Designing a minibinder against ribosomal protein uS11c

Small ribosomal subunit protein uS11c, from land plants, poses a mixed chemical problem. Its surface sets exposed hydrophobic side chains among polar groups and many positive charges, and a binder must cover the former while paying for any water it strips from the latter. The starting design is a helical minibinder of 83 residues. All structures and binding outcomes here come from computation, and none has been measured in an experiment.

Target sequence: MAKLIKKISLRKGKRRIPKGVIHIQASFNNTIVTVTDIRGQVVFWSSAGACGFKGAKKSTPFAAQTAAENAIRVLIDQGMKQAEVMISGPGPGRDTALRAIRRSGVILNFVRDVTPMPHNGCRPPKKRRV

Starting binder sequence: HDEEEEEEEEELEYELRRLRRVLKALMRTLKRAIAAANAGDGDDDGDDIREIAEELRQMLRFFMRQYLWALRQLRRIRRRRRQ

The two are predicted to dock like this:
């Protein structure tokens, strides 16, 4: 799985990415962690499915932690020091993926909840890591 | 206040540019996954590639919702500032 993701990836060549954006999509049955640079170029993504978890195991907090740790490993190899986090969805991996990213040593400039709110489309507040 | 709305508008414009680039990259990656799945046999690699394509579709839906929400907010701010 992970080898195939690299095979079809759009990222060409290696470069250092000192600041980027981490997108966490925490759905009920899967957690996907997508890493981009600040301009939106996709660097890497990982998911519970890509880590080998199948069926109901994909929806576990442990699967989400594993997906986040894989993405963090790639980020650190790319030299990332700072990140913004965009988190969405109420899934069971939401908090565990975020905790794994907080533990990684990457400085989180802020965390924003971007879950779509159909009734009340208020702008999410910026939150800074203390 | 007019300064706060100008800042919000600029942030939304920046966010929309970033989201358009993410969507474009994911659509190219999805095309590659579909082509790889169609070229492969029905072995284990073919099943894995189809699962990757489904995850890319989920990612595209997620980022499209963010993009459309941000676009609606930008339109709301621009309407208020014209009044």
């Amino acid at each position: 799985m992970a080898k195939l993701i690299k095979k079809i990836s759009l990222r060409k060549g290696k470069r250092r990415i000192p600041k980027g954006v981490i997108h966490i999509q925490a759905s009920f049955n899967n957690t996907i962690v997508t890493v981009t640079d600040i301009r939106g170029q996709v660097v890497f993504w990982s998911s519970a499915g890509a880590c080998g978890f199948k069926g109901a195991k994909k929806s576990t907090p442990f699967a989400a932690q594993t997906a986040a740790e894989n993405a963090i490993r790639v980020l650190i190899d790319q030299g990332m020091k700072q990140a913004e986090v965009m988190i969405s969805g109420p899934g069971p991996g939401r908090d565990t993926a975020l905790r794994a990213i907080r533990r990684s040593g990457v400085i989180l400039n802020f965390v924003r909840d971007v879950t779509p709110m159909p009734h009340n489309g208020c702008r999410p507040p910026k939150k800074r890591r203390v | 206040h007019d300064e706060e709305e100008e800042e919000e508008e600029e942030e939304l414009e920046y966010e929309l540019r970033r989201l358009r680039r993410v969507l474009k990259a994911l659509m190219r990656t999805l095309k590659r996954a579909i082509a790889a799945a169609n070229a492969g046999d029905g072995d284990d690699d073919g099943d894995d590639i189809r699962e990757i394509a489904e995850e890319l579709r989920q990612m595209l839906r997620f980022f499209m919702r963010q993009y459309l929400w941000a676009l609606r907010q930008l339109r709301r701010i621009r309407r208020r500032r014209r009044q």

Each variant is made from the baseline, meaning the best design so far, and compared with it. Residues belong to the binder unless identified as the target's.

1. What does reversing a charge in the first helix with E8K do? The substitution is predicted to be neutral. Glu8 forms a salt bridge with target Arg123, whereas lysine finds no lasting partner. The bridge apparently contributes little, and the baseline stays.

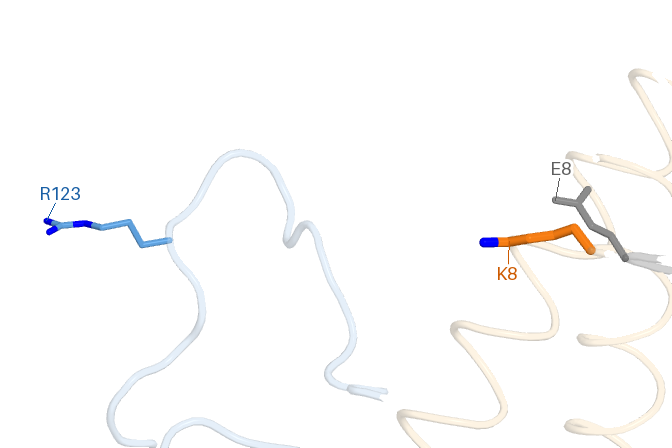
E8K near target Arg123, with the old side chain in gray, the new one in orange and the target residue in blue. Throughout, dashed lines are the polar contacts of just the one model drawn; a bond that most other predictions lack is treated as absent in the text.

2. How does E55L, in the second helix, fare? Computed binding goes down sharply, and Glu55 is kept. The glutamate hydrogen-bonds to target Asn30 and Ser47, while the leucine variant cannot be placed reliably on the target. Leucine cannot make those bonds, which is a plausible cause.

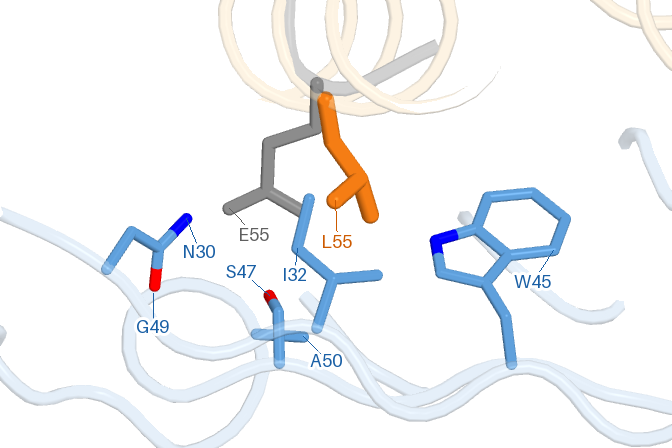
E55L, overlaid on the earlier design's pose, with target Asn30, Trp45 and Ser47.

3. What happens when D48Q and L56I are combined? Predicted binding is essentially unchanged, and neither is retained. Gln48 rests against target Leu4 as the aspartate does, but Ile56 only grazes target Trp45, which leucine meets more fully. Elsewhere, Glu51 loses its salt bridge to target Lys54, and Phe63 its contact with target Thr34. The interface seems to tolerate this loosening.

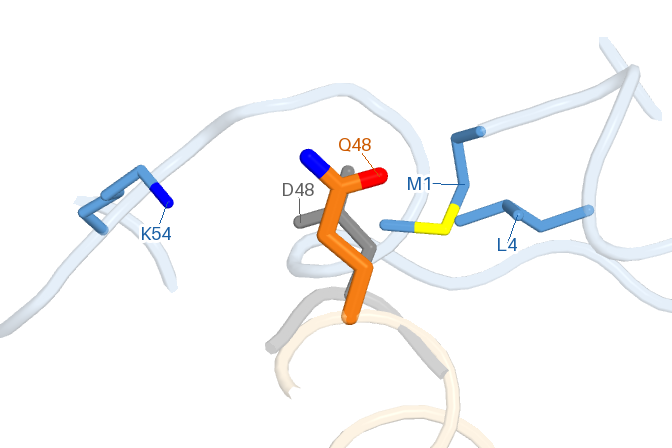
D48Q with target Met1, Leu4 and Lys54.

4. Does R28K together with E51R matter? The pair is predicted to be neutral and is set aside. Lys28 preserves the contact with target Leu10. Glu51 touches target Met1 and pairs with target Lys54 and Lys58, whereas Arg51 gives these up and brings a positive charge near that same Lys54. The contacts look less favorable, so these charges may be well screened by water.

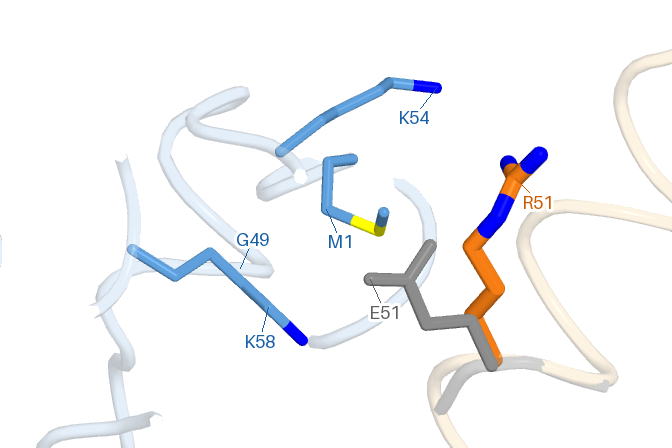
E51R with target Met1, Lys54 and Lys58.

5. What follows from exchanging one hydrophobic residue for another with F63L? This variant is a far poorer predicted binder and is dropped. Phe63 lies against His23 and Thr34 on the target's strands, and with leucine no dependable binding arrangement emerges. The size or flat face of the ring probably matters beyond simple hydrophobicity.

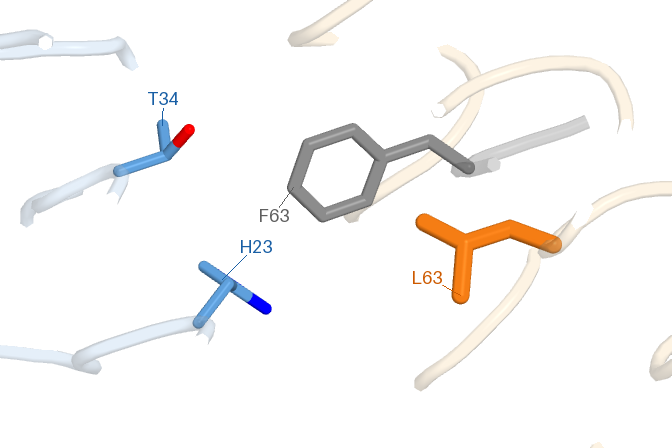
F63L with target His23 and Thr34.

6. What if E51Q removes a charge? Computed binding stays about level, so the baseline stands. Gln51 still touches target Met1 but lacks the salt bridges to target Lys54 and Lys58, and Arg21 loses its hydrogen bond to the backbone of target Arg39. Together with variant 4, this suggests that position 51 does not need an acid.

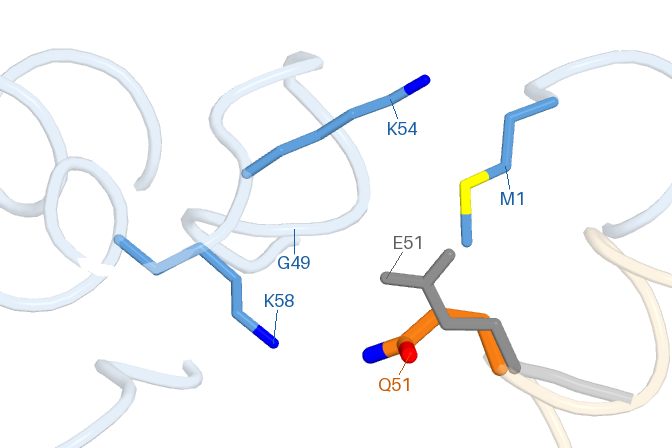
E51Q with target Met1, Lys54 and Lys58.

7. How does the similar acid-to-amide change D45N turn out? It is predicted to be neutral and is not adopted. Asn45 settles against target Leu4, which aspartate hardly reaches. Ile52 gains contact with target Ile8 while Thr29 leaves target Leu10, a reshuffling with no evident net benefit.

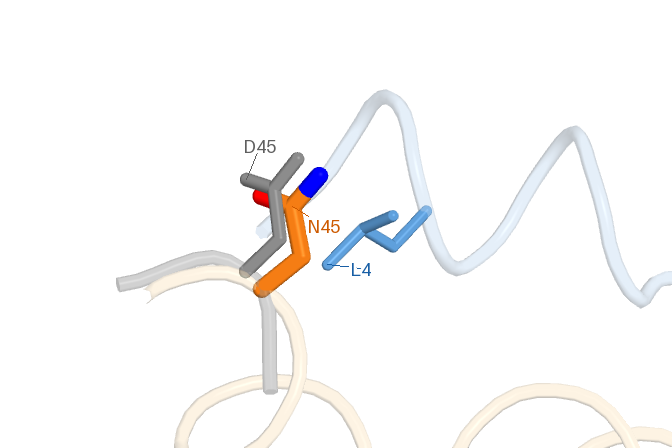
D45N with target Leu4.

8. What comes of replacing a ring with a small amide in F62N? Predicted binding is improved, and this variant becomes the baseline. Phe62 covers target Gln25, Ser88 and Val114, whereas Asn62 stays against that glutamine and hydrogen-bonds to both it and the serine. A polar partner likely suits these groups better than a ring does. Other shifts may contribute, including a new hydrogen bond from Arg76 to target Asn120, although some packing is lost elsewhere.

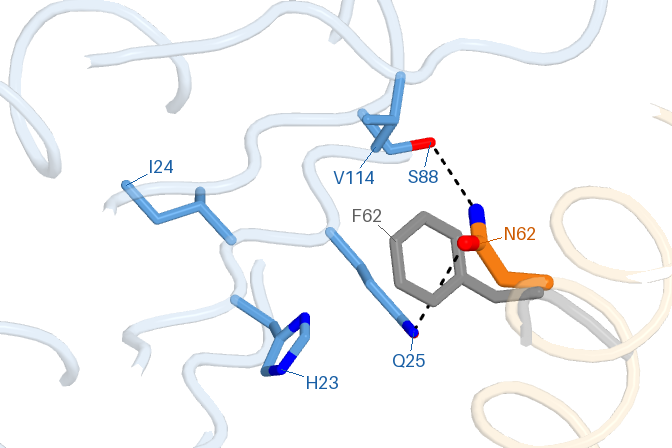
F62N with target Gln25, Ser88 and Val114.

9. Does the nearby substitution Q58E make a difference? It is expected to leave affinity about the same, so Gln58 remains. Glutamine only brushes this patch, while glutamate hydrogen-bonds to target Asn30 and leans on target Ile32. Among other changes, Asn62 loses its bond to target Ser88, so gains and losses may cancel.

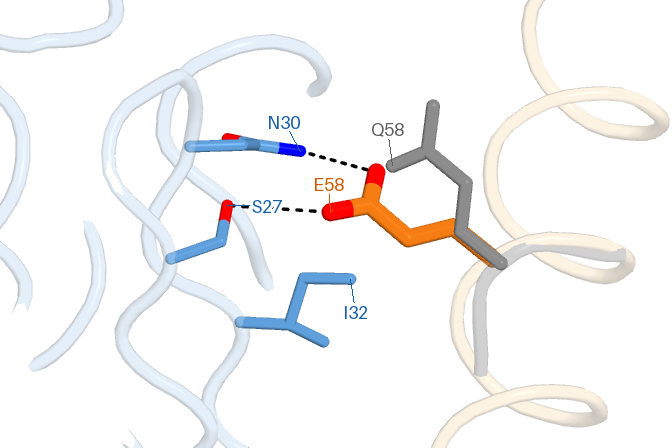
Q58E with target Ser27, Asn30 and Ile32.

10. What is the effect of R21A with E55P? The combination is predicted to be strongly deleterious and is discarded. In the baseline, Arg21 hydrogen-bonds to the backbone of target Arg39, and Glu55 bonds to target Asn30 and Ser47 while touching target Trp45. The variant has no trustworthy docked structure. Proline removes the carboxylate and tends to disrupt helices, making it a likely culprit, but the two effects cannot be separated.

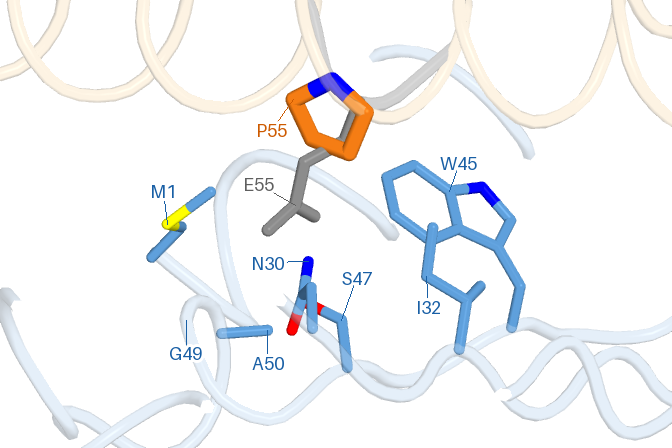
E55P, superimposed on the earlier design's pose, with target Asn30, Trp45 and Ser47.

11. What about the opposite charge reversals E11R and R72E? Predicted binding is about unchanged, and neither is carried forward. Position 11 trades a salt bridge with target Lys126 for contact with the like-charged target Arg112. Arg72 scarcely reaches target Met117, and Glu72 has no consistent partner. Neither position appears decisive.

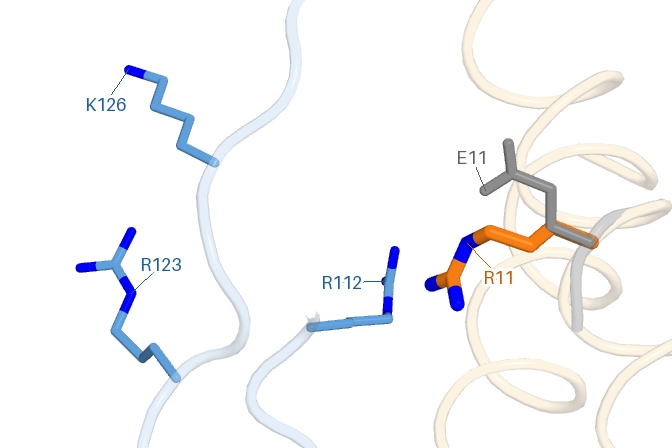
E11R with target Arg112, Arg123 and Lys126.

12. How does the design respond to V22T? The substitution is expected to enhance affinity and joins the baseline. Val22 simply sits against target Gly40. Thr22 hydrogen-bonds to that glycine's backbone, and the two main chains also form a hydrogen bond. Threonine keeps valine's branched shape while offering a hydroxyl, which probably suits this loop. A new salt bridge from Asp48 to target Lys54 and contact between Asp45 and target Leu4 accompany the change.

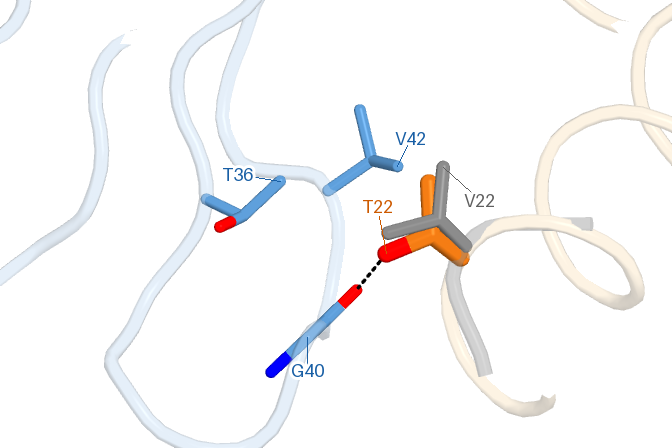
V22T with target Thr36, Gly40 and Val42.

13. What does threonine do in the second helix, as E55T? Predicted binding is greatly reduced, so Glu55 stays. Glutamate bonds to target Asn30 and Ser47 and lies along target Ile32 and Trp45, while the variant's placement is uncertain. Since leucine also fares badly, this site seems to need both reach and a polar tip. Threonine's weaker helix preference may add to the cost.

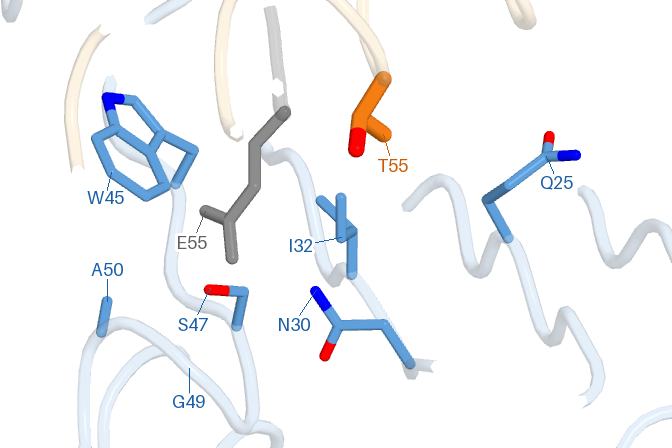
E55T with target Asn30, Ile32, Trp45 and Ser47.

14. Where do the conservative substitutions R21K and I52V lead? Together they are predicted to be neutral, and the baseline holds. Lys21 still lies along target Arg39, Gly40 and Gln41 but lacks arginine's backbone hydrogen bond. Val52 loses target Leu4 while keeping target Met1, Ile5 and Trp45. The remaining packing apparently suffices.

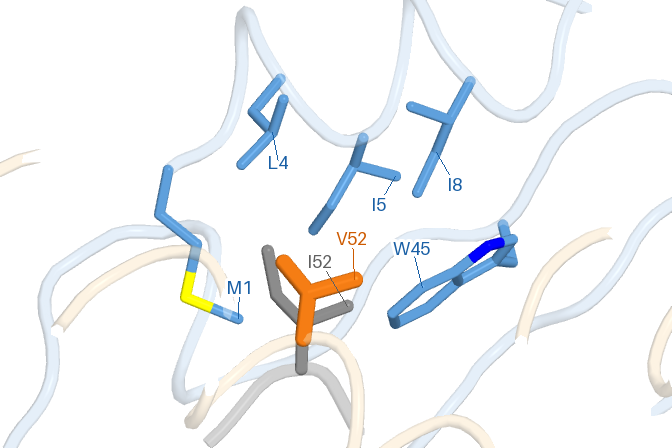
I52V with target Met1, Leu4, Ile5 and Trp45.

15. What results from pairing A25S with T29Q? This variant is a better predicted binder and becomes the baseline. Ser25 keeps alanine's contact with target Val42 and adds hydrogen bonds to that residue's backbone and to target Gln41. Gln29 keeps threonine's contact with target Ile8, reaches target Ser9 and hydrogen-bonds to target Trp45. Arg28 also gains a bond to target Gln41. These gains plausibly outweigh losses such as the bond from Tyr14 to the backbone of target Ile38, though neither substitution can be credited alone.

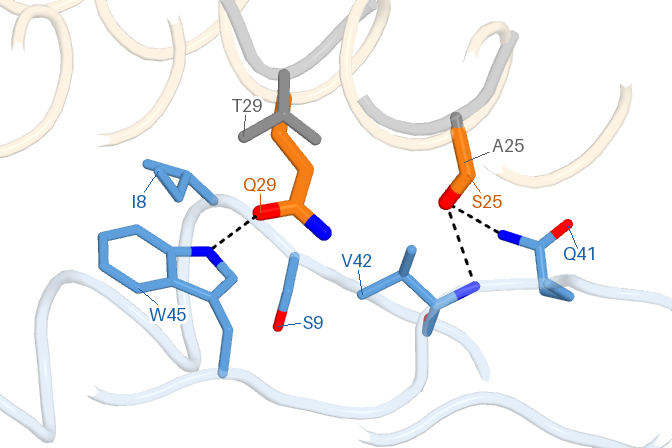
T29Q and A25S with target Ile8, Ser9, Gln41, Val42 and Trp45.

16. Does changing the aromatic ring with W69Y have an effect? Computed binding hardly moves, and Trp69 is retained. Both rings rest on target Pro116 and Met117, suggesting that the smaller one supplies enough surface.

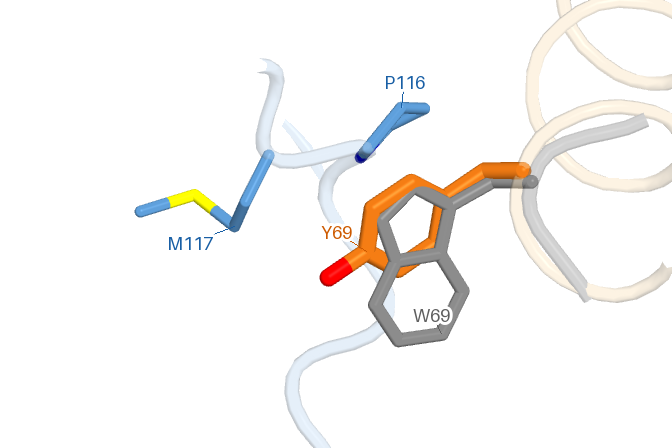
W69Y with target Pro116 and Met117.

The best design overall is variant 15, which carries V22T, A25S, T29Q and F62N. It is a far better predicted binder than the starting design, and its interface is modelled with confidence.

Final binder sequence: HDEEEEEEEEELEYELRRLRRTLKSLMRQLKRAIAAANAGDGDDDGDDIREIAEELRQMLRNFMRQYLWALRQLRRIRRRRRQ

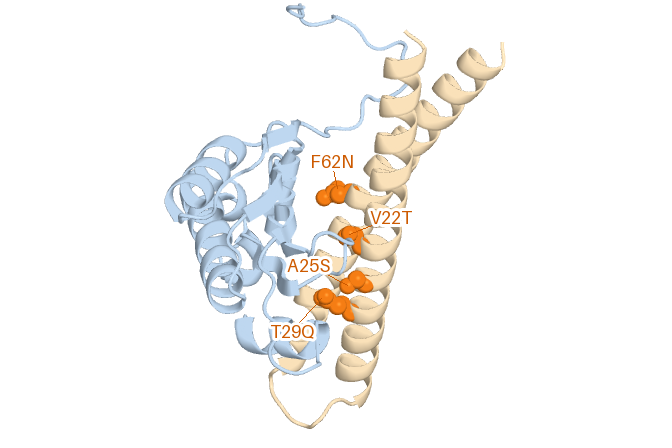
The whole final complex, with the target in pale blue, the binder in pale orange and side chains that differ from the start as orange spheres.

The predictions favor a second helix anchored by Glu55, reaching target Asn30 and Ser47, and by aromatic Phe63 against target His23 and Thr34. Around these, hydrophobic Ile49, Ile52, Leu56 and Met59 cover the patch formed by target Leu4, Ile5, Ile32 and Trp45, although positions 49 and 59 are untested. Uncharged hydrogen-bonding side chains are favored where the target offers polar partners: Asn62 at target Gln25, Thr22 at target Gly40, and the Ser25 and Gln29 pair along target Gln41, Val42 and Trp45.

The predictions argue against leucine or threonine at position 55, probably proline there too, and leucine at position 63. Charge changes at positions 8, 11, 45, 48, 51 and 72 make little computed difference in the variants tried. Despite its many positive charges, this target appears chiefly to reward well-placed hydrogen bonds around a close-fitting hydrophobic center.